The target is an ArsR family transcriptional regulator from unclassified Candidatus Bathyarchaeota, or possibly one domain of it.

Target sequence: MKITIDDEILAIYEDLPEVFKLGDVRERIKKKIPLPTLHVNLERMIKVGLISRIEIPNKKTRRYHRNFKNLKEWFEVCVVKPLKEKRKEETIKV

Starting nanobody binder, numbered sequentially along the chain: DVQLQASGGGSVQAGGSLRLSCVASQNVTNFMQSGWYRQVPGSQRERVALIFRGRSAYAGSVEGRFTISRDNAKNSIYLQMNNLKPEDSAVYYCRAINYYSYWGQGTQVTVSS

The two are predicted to dock like this:
């Protein structure tokens, strides 16, 4: 996998509020992560489906939705099931 | 913004089936996530099924017995519940998420031995 997400951020994933702000991540991790690095990690989490960006009307603050209860649920929905679907599509008829 | 109308609850004997329906006032394709939750008195609501990016997931206690689906033409989300057990008795709620989280009203499911 060419997408890398900080292990400490992943470790607190299931402890995040269902709707959260960048500050919620920062207050739950032990190490200080520079703001640009934190944004990169959140974008990577969006790309792999762990979270979604929420565009709330009339609000300028960036909000995110934690898409799954935990990493296990994410893995099943976003990794395992797509691989099974891809294998079905690649089945070769003899 | 979004109105969700849940229906289809009722009483059934163990081993029976029910189909819950949830009609949305907006196009169901606009939701980031849709799901069904259930709650027994004194407990928190538990998610039993979800749809995310066209994929479904289930709580372990209902896997293989429940199926969540979406009908875009009828603007509806369904929960097909087969092989029902007394422990499935609960109030069931549909949920939809876009910018905000929306809940349908509960529909009671009662499964007798």
């Amino acid at each position: 996998m060419k997408i890398t997400i900080d292990d400490e951020i992943l470790a607190i994933y299931e402890d995040l509020p269902e709707v959260f702000k960048l500050g919620d991540v920062r207050e739950r991790i032990k190490k200080k992560i520079p703001l640009p690095t934190l944004h990169v990690n959140l974008e990577r989490m969006i790309k792999v489906g762990l979270i979604s960006r929420i565009e709330i009307p009339n609000k300028k603050t960036r909000r995110y939705h934690r898409n799954f209860k935990n990493l296990k649920e994410w893995f099943e929905v976003c990794v395992v099931k797509p691989l099974k679907e891809k294998r079905k599509e690649e089945t070769i008829k003899v | 913004d979004v109105q969700l109308q849940a229906s289809g609850g009722g009483s059934v004997q163990a081993g029976g089936s029910l189909r819950l329906s949830c009609v949305a006032s907006q196009n169901v394709t606009n939701f980031m996530q849709s799901g069904w939750y259930r709650q027994v008195p004194g407990s928190q609501r538990e998610r039993v099924a979800l749809i995310f990016r066209g994929r479904s997931a289930y709580a372990g206690s209902v896997e293989g017995r429940f199926t969540i689906s979406r009908d875009n033409a009828k603007n509806s989300i369904y929960l097909q519940m087969n092989n029902l057990k007394p422990e499935d008795s609960a109030v069931y709620y549909c949920r939809a998420i876009n910018y905000y989280s929306y809940w349908g009203q509960g529909t009671q499911v009662t499964v007798s031995s």

All structures and binding effects described here are computed predictions, not measurements.

Step 1 changes binder phenylalanine 52 to isoleucine and arginine 55 to methionine, both in CDR2, and scores below the starting design. Neither design docks reliably, so no contacts can explain the difference. The starting design serves as the reference until a variant scores above it.

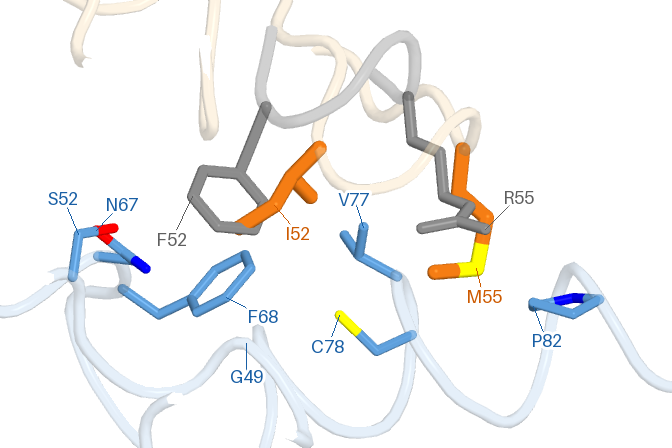
Phenylalanine 52 to isoleucine and arginine 55 to methionine near target Phe68, Val77 and Pro82, with old side chains gray, new ones orange and target residues blue. The close-ups each come from a single predicted structure, whose polar contacts are dashed; only those that persist from model to model count as bonds in the text.

Step 2, glutamine 33 to methionine in CDR1 with serine 56 to valine in CDR2, also scores below the reference. Both polar side chains become hydrophobic, and the binder's placement stays uncertain.

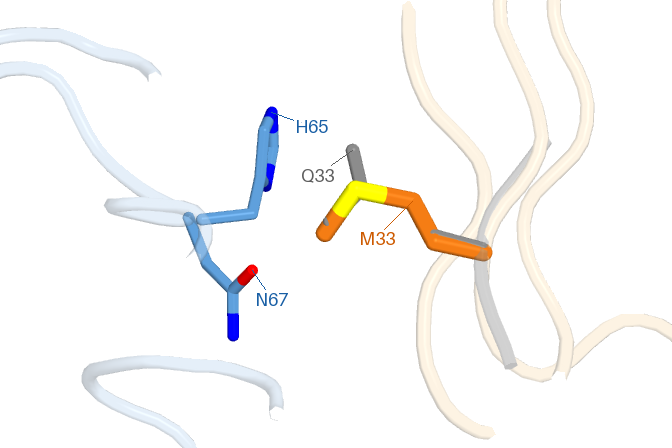
Glutamine 33 to methionine near target His65 and Asn67, with the old binder superposed on the new pose.

In step 3, isoleucine 97 to serine and tyrosine 99 to methionine give a score below the reference. CDR3 loses a branched hydrocarbon and an aromatic ring, with no dependable pose to interpret.

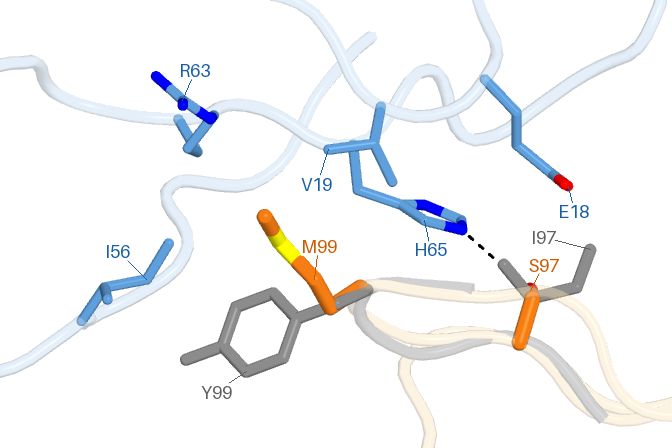
Tyrosine 99 to methionine and isoleucine 97 to serine near target Val19, Ile56 and His65, with the old binder superposed on the new pose.

Step 4 tests phenylalanine 52 to proline alone, which scores below the reference. Proline removes the aromatic ring and constrains the CDR2 backbone; either could matter, but the docking remains unresolved.

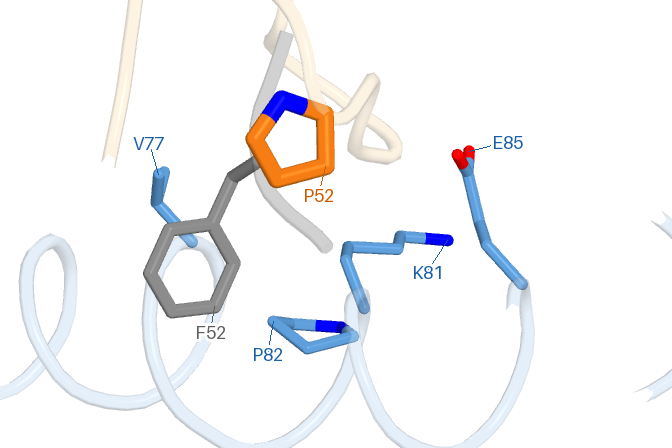
Phenylalanine 52 to proline near target Val77, Lys81 and Pro82, with the old binder superposed on the new pose.

Leucine 50 to tryptophan, in step 5, scores below the reference. This CDR2 position may lack room for a large ring, although no trustworthy pose confirms it.

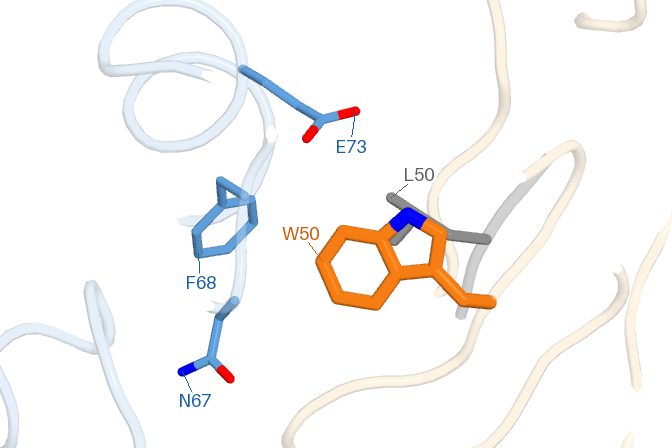
Leucine 50 to tryptophan near target Asn67, Phe68 and Glu73.

With methionine 32 to serine, step 6 scores about level with the reference and is not kept. Shortening this CDR1 side chain leaves the placement unsettled.

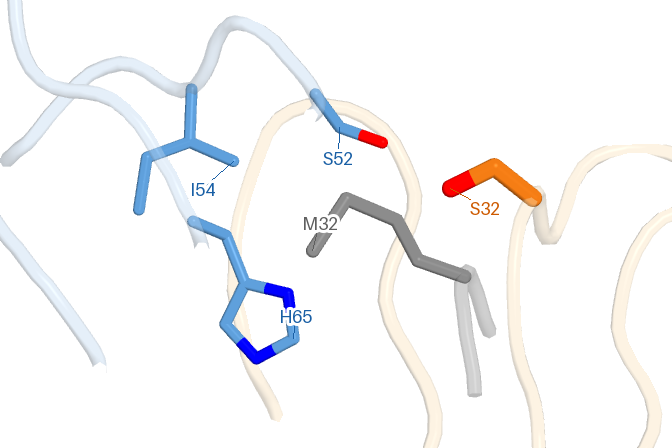
Methionine 32 to serine near target Ser52, Ile54 and His65.

Step 7 combines methionine 32 to leucine, arginine 95 to leucine and tyrosine 99 to glutamine, and scores below the reference. CDR3 loses a charge and a ring, but there are still no reliable contacts to compare.

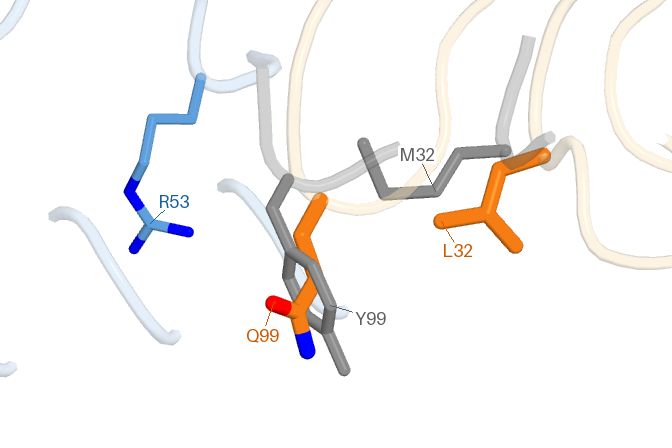
Tyrosine 99 to glutamine and methionine 32 to leucine, shown with target Arg53 and the old binder superposed on the new pose.

Step 8, arginine 95 to histidine, scores far above the reference and replaces it. The binder now docks in a credible pose, with its CDR3 His95 resting against target His65 on a strand. The compact ring may help the loop settle in this sequence context, though without a reliable earlier pose the contacts cannot show what held the arginine version back.

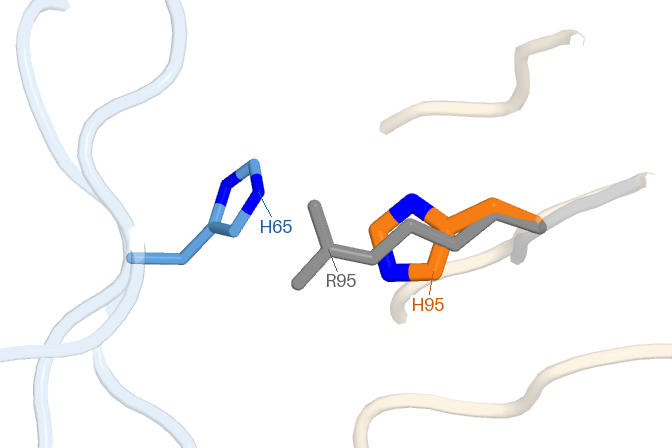
Arginine 95 to histidine beside target His65, with the old binder superposed on the new pose.

In step 9, leucine 50 to tyrosine, arginine 53 to methionine and tyrosine 99 to histidine together score below the reference. Binder Tyr50 keeps leucine's contact with target Phe68 and adds packing and a hydrogen bond with target Glu73, while binder Ala57 loses that glutamate. Nearby contacts with target Asn67 rearrange. In CDR2, Met53 gives up arginine's faint contact with target Ile46 to Gly49, and binder His99 keeps the main-chain hydrogen bond to target Glu55. As with tryptophan, a ring at position 50 may crowd its neighbors, but this variant does not isolate that effect.

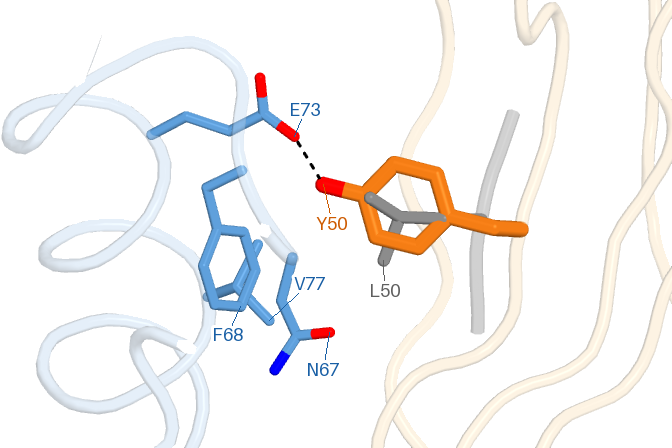
Leucine 50 to tyrosine near target Asn67, Phe68, Glu73 and Val77.

Step 10 pairs arginine 55 to isoleucine with tyrosine 100 to histidine and scores below the reference. Binder Arg55 lies against Val77 and Pro82 in the target's helical region and forms a salt bridge with target Glu85. Isoleucine keeps the packing and adds target Lys81, but cannot pair with the carboxylate. In CDR3, His100 gains a hydrogen bond to the backbone of target Glu55 but loses tyrosine's contact with target Pro57. Binder Gln33 and Ala57 also lose packing, so the cost may be shared.

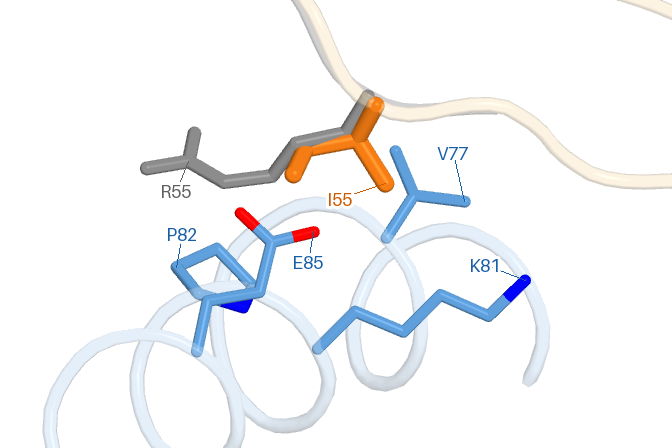
Arginine 55 to isoleucine near target Val77, Lys81, Pro82 and Glu85.

Methionine 32 to aspartate and tyrosine 100 to alanine put step 11 below the reference. Binder Met32 only grazes target Ser52, and aspartate makes no consistent contact. Binder Ala100 merely brushes target Ile54 and Glu55, where tyrosine covers Glu55 and Pro57. The lost ring is the likelier cause, although the new charge may contribute.

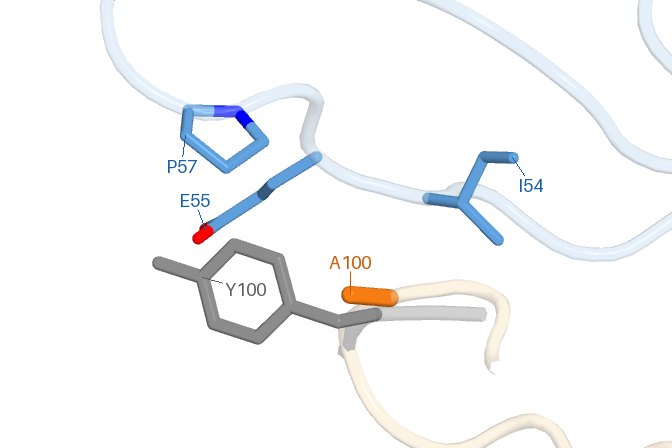
Tyrosine 100 to alanine near target Ile54, Glu55 and Pro57.

Step 12, phenylalanine 52 to leucine with arginine 53 to tyrosine, scores far below the reference. The pose becomes unreliable. In the reference, binder Phe52 fills a largely nonpolar patch of target Gly49, Phe68, Val77 and Cys78, whereas binder Arg53 is peripheral. Leucine may be a poor substitute for a broad, flat ring there, consistent with the isoleucine and proline variants.

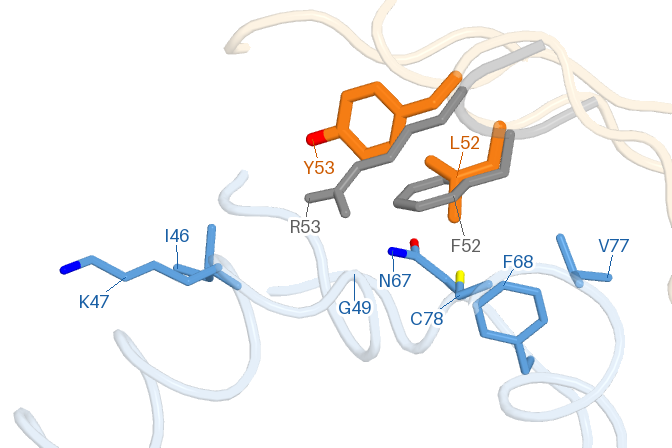
Phenylalanine 52 to leucine and arginine 53 to tyrosine near target Lys47, Gly49, Phe68 and Cys78.

For step 13, arginine 55 to leucine and tyrosine 100 to phenylalanine, the score falls far below the reference. The binder can no longer be placed with confidence. Leucine cannot form the salt bridge with target Glu85, and phenylalanine lacks the hydroxyl of the ring that lies over target Glu55 and Pro57. Their effects cannot be separated.

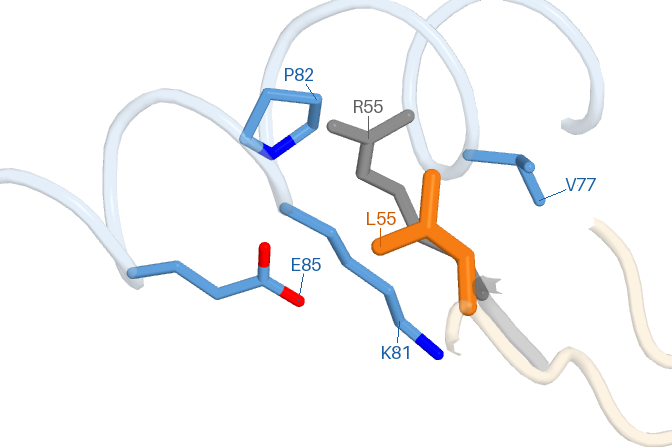
Arginine 55 to leucine near target Val77, Lys81, Pro82 and Glu85, with the variant superposed on the earlier design's pose.

Step 14 makes a single substitution, isoleucine 97 to glutamine, and scores far below the reference. Binder Ile97 sits against target His65, and with a flexible polar amide in its place the docking becomes uncertain. This suggests that nonpolar bulk here supports the interface or the shape of CDR3, in line with the serine variant.

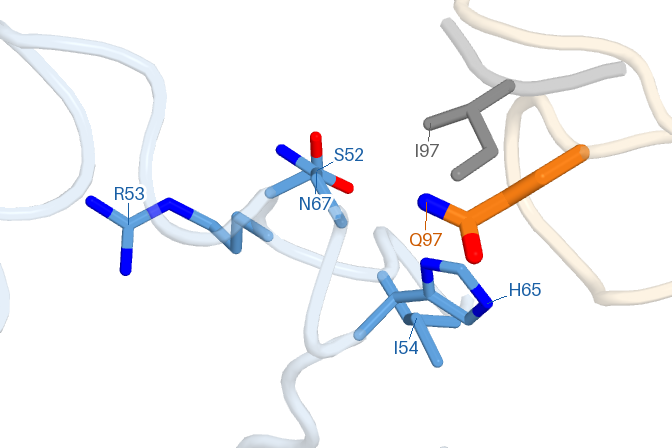
Isoleucine 97 to glutamine near target Ser52, Ile54, His65 and Asn67.

Arginine 53 to serine with arginine 55 to phenylalanine, in step 15, scores far below the reference. No dependable pose remains. CDR2 loses positive charge both at the edge of the interface and opposite target Glu85. Like methionine, isoleucine and leucine, phenylalanine offers that glutamate no polar partner, a plausible common cost even though each comes with another substitution.

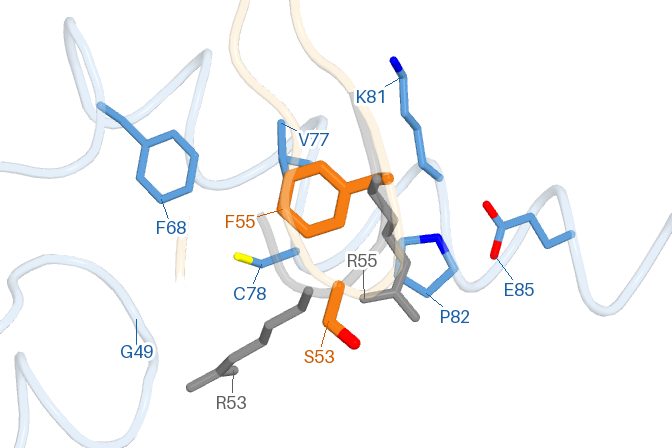
Arginine 55 to phenylalanine and arginine 53 to serine near target Gly49, Val77, Pro82 and Glu85, with the variant superposed on the earlier design's pose.

Step 16 changes arginine 55 to histidine and serine 101 to leucine, scores above the reference and is carried forward. Binder His55 gives up the salt bridge and target Val77, but lays a polar ring against target Lys81, Pro82 and Glu85. In CDR3, Leu101 nestles against target Ile54 and His65, where serine only skims Ile54. Binder Gln33 and His95 lose some packing. The added hydrophobic contact may drive the gain, and the salt bridge appears dispensable in this combination.

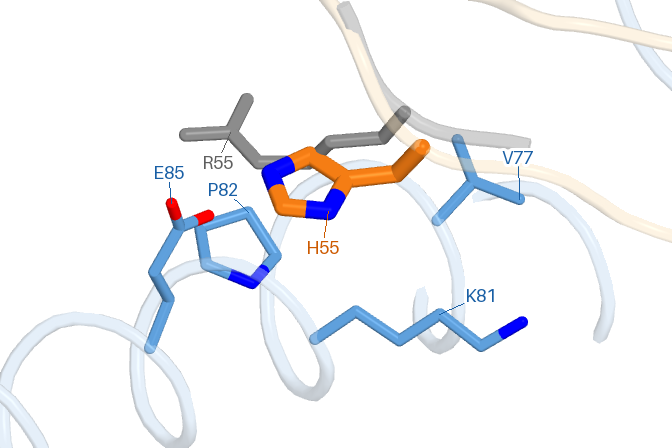
Arginine 55 to histidine near target Val77, Lys81, Pro82 and Glu85.

In step 17, glutamine 33 to asparagine and histidine 95 to arginine score above the reference, and both are kept. Binder Gln33 hydrogen-bonds to the backbone of target Asn67; the shorter asparagine bonds to target Ser52 and Asn67. Binder Arg95 turns a slight contact with target His65 into packing and a hydrogen bond, and reaches target Glu18 in a salt bridge. Contact with target Val77 passes from binder Phe52 to Leu50, and binder Leu101 leaves target His65. Arg95 is the starting residue, so its value seems to depend on the changes made around it.

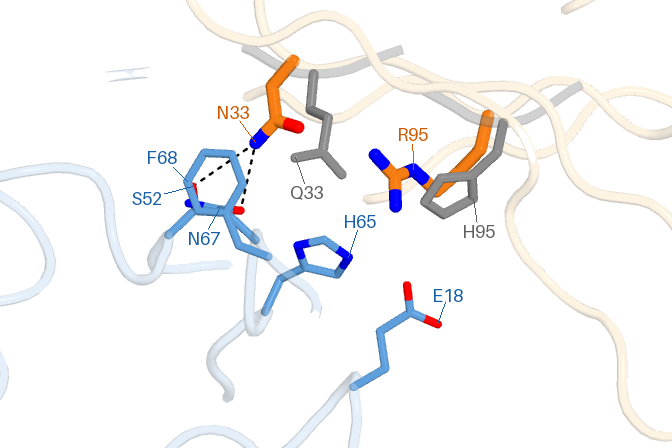
Glutamine 33 to asparagine and histidine 95 to arginine near target Glu18, Ser52, His65 and Asn67.

Step 18 brings phenylalanine 52 to tyrosine, arginine 95 to lysine and tyrosine 99 to aspartate, and scores above the reference, taking its place. Binder Tyr52 keeps a ring against target Gly49, Phe68 and Cys78 but loses Asn67, and binder Leu50 loses target Val77. Binder Lys95 reproduces arginine's interactions with target Glu18 and His65. Binder Asp99 retains the main-chain hydrogen bond to target Glu55, which does not involve its side chain. The substitutions preserve the key chemistry, but the contacts do not explain the gain.

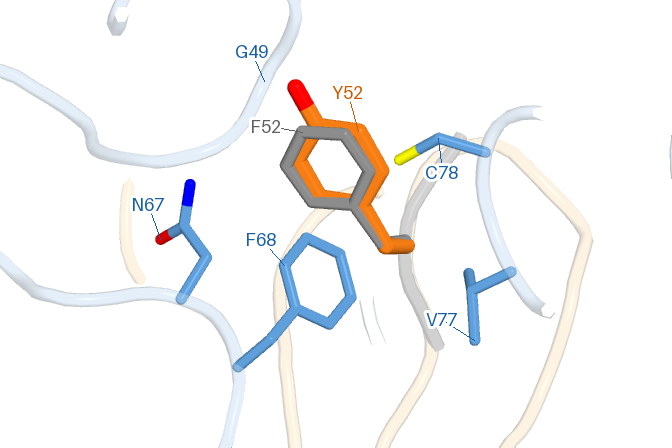
Phenylalanine 52 to tyrosine near target Gly49, Phe68, Val77 and Cys78.

The step 18 design is the best overall, scoring far above the starting design with a confidently predicted interface.

Final binder sequence: DVQLQASGGGSVQAGGSLRLSCVASQNVTNFMNSGWYRQVPGSQRERVALIYRGHSAYAGSVEGRFTISRDNAKNSIYLQMNNLKPEDSAVYYCKAINDYLYWGQGTQVTVSS

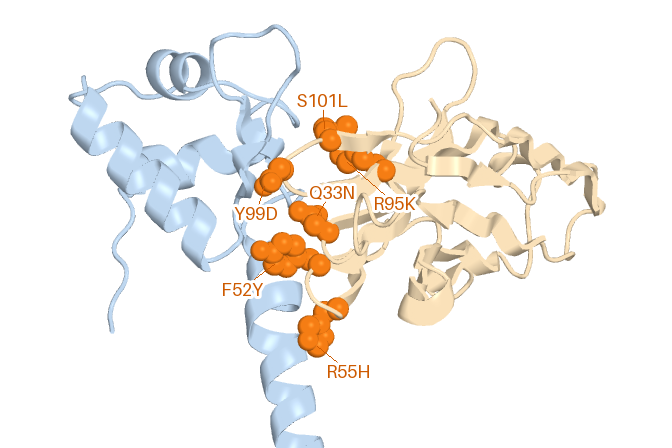
The final complex, with the target pale blue, the binder pale orange and side chains that differ from the start as orange spheres.

Against this target, the predictions favor a binder that covers the helical region with CDR2 and the strands with CDR3. In CDR2, they favor an aromatic ring at position 52 against target Gly49, Phe68 and Cys78, leucine at 50 beside target Phe68, and a polar side chain at 55, where the final histidine hydrogen-bonds to target Glu85.

In CDR3, the preferred binder residues are hydrophobic at 97 and 101, facing target His65 and Ile54, and tyrosine at 100 over target Glu55, which position 99 holds through its backbone. Position 95 depends on context: histidine first yields a credible pose, while lysine or arginine later reaches target Glu18. Binder Asn33 adds hydrogen bonds to target Ser52 and Asn67, and framework Tyr37 and Arg47 engage target Glu18 and Glu73, respectively.

The predictions disfavor a large ring at binder position 50, a nonaromatic residue at 52 and a polar one at 97. Purely hydrophobic side chains at 55 and replacements for Tyr100 also appear unfavorable, though these are tested only alongside other substitutions.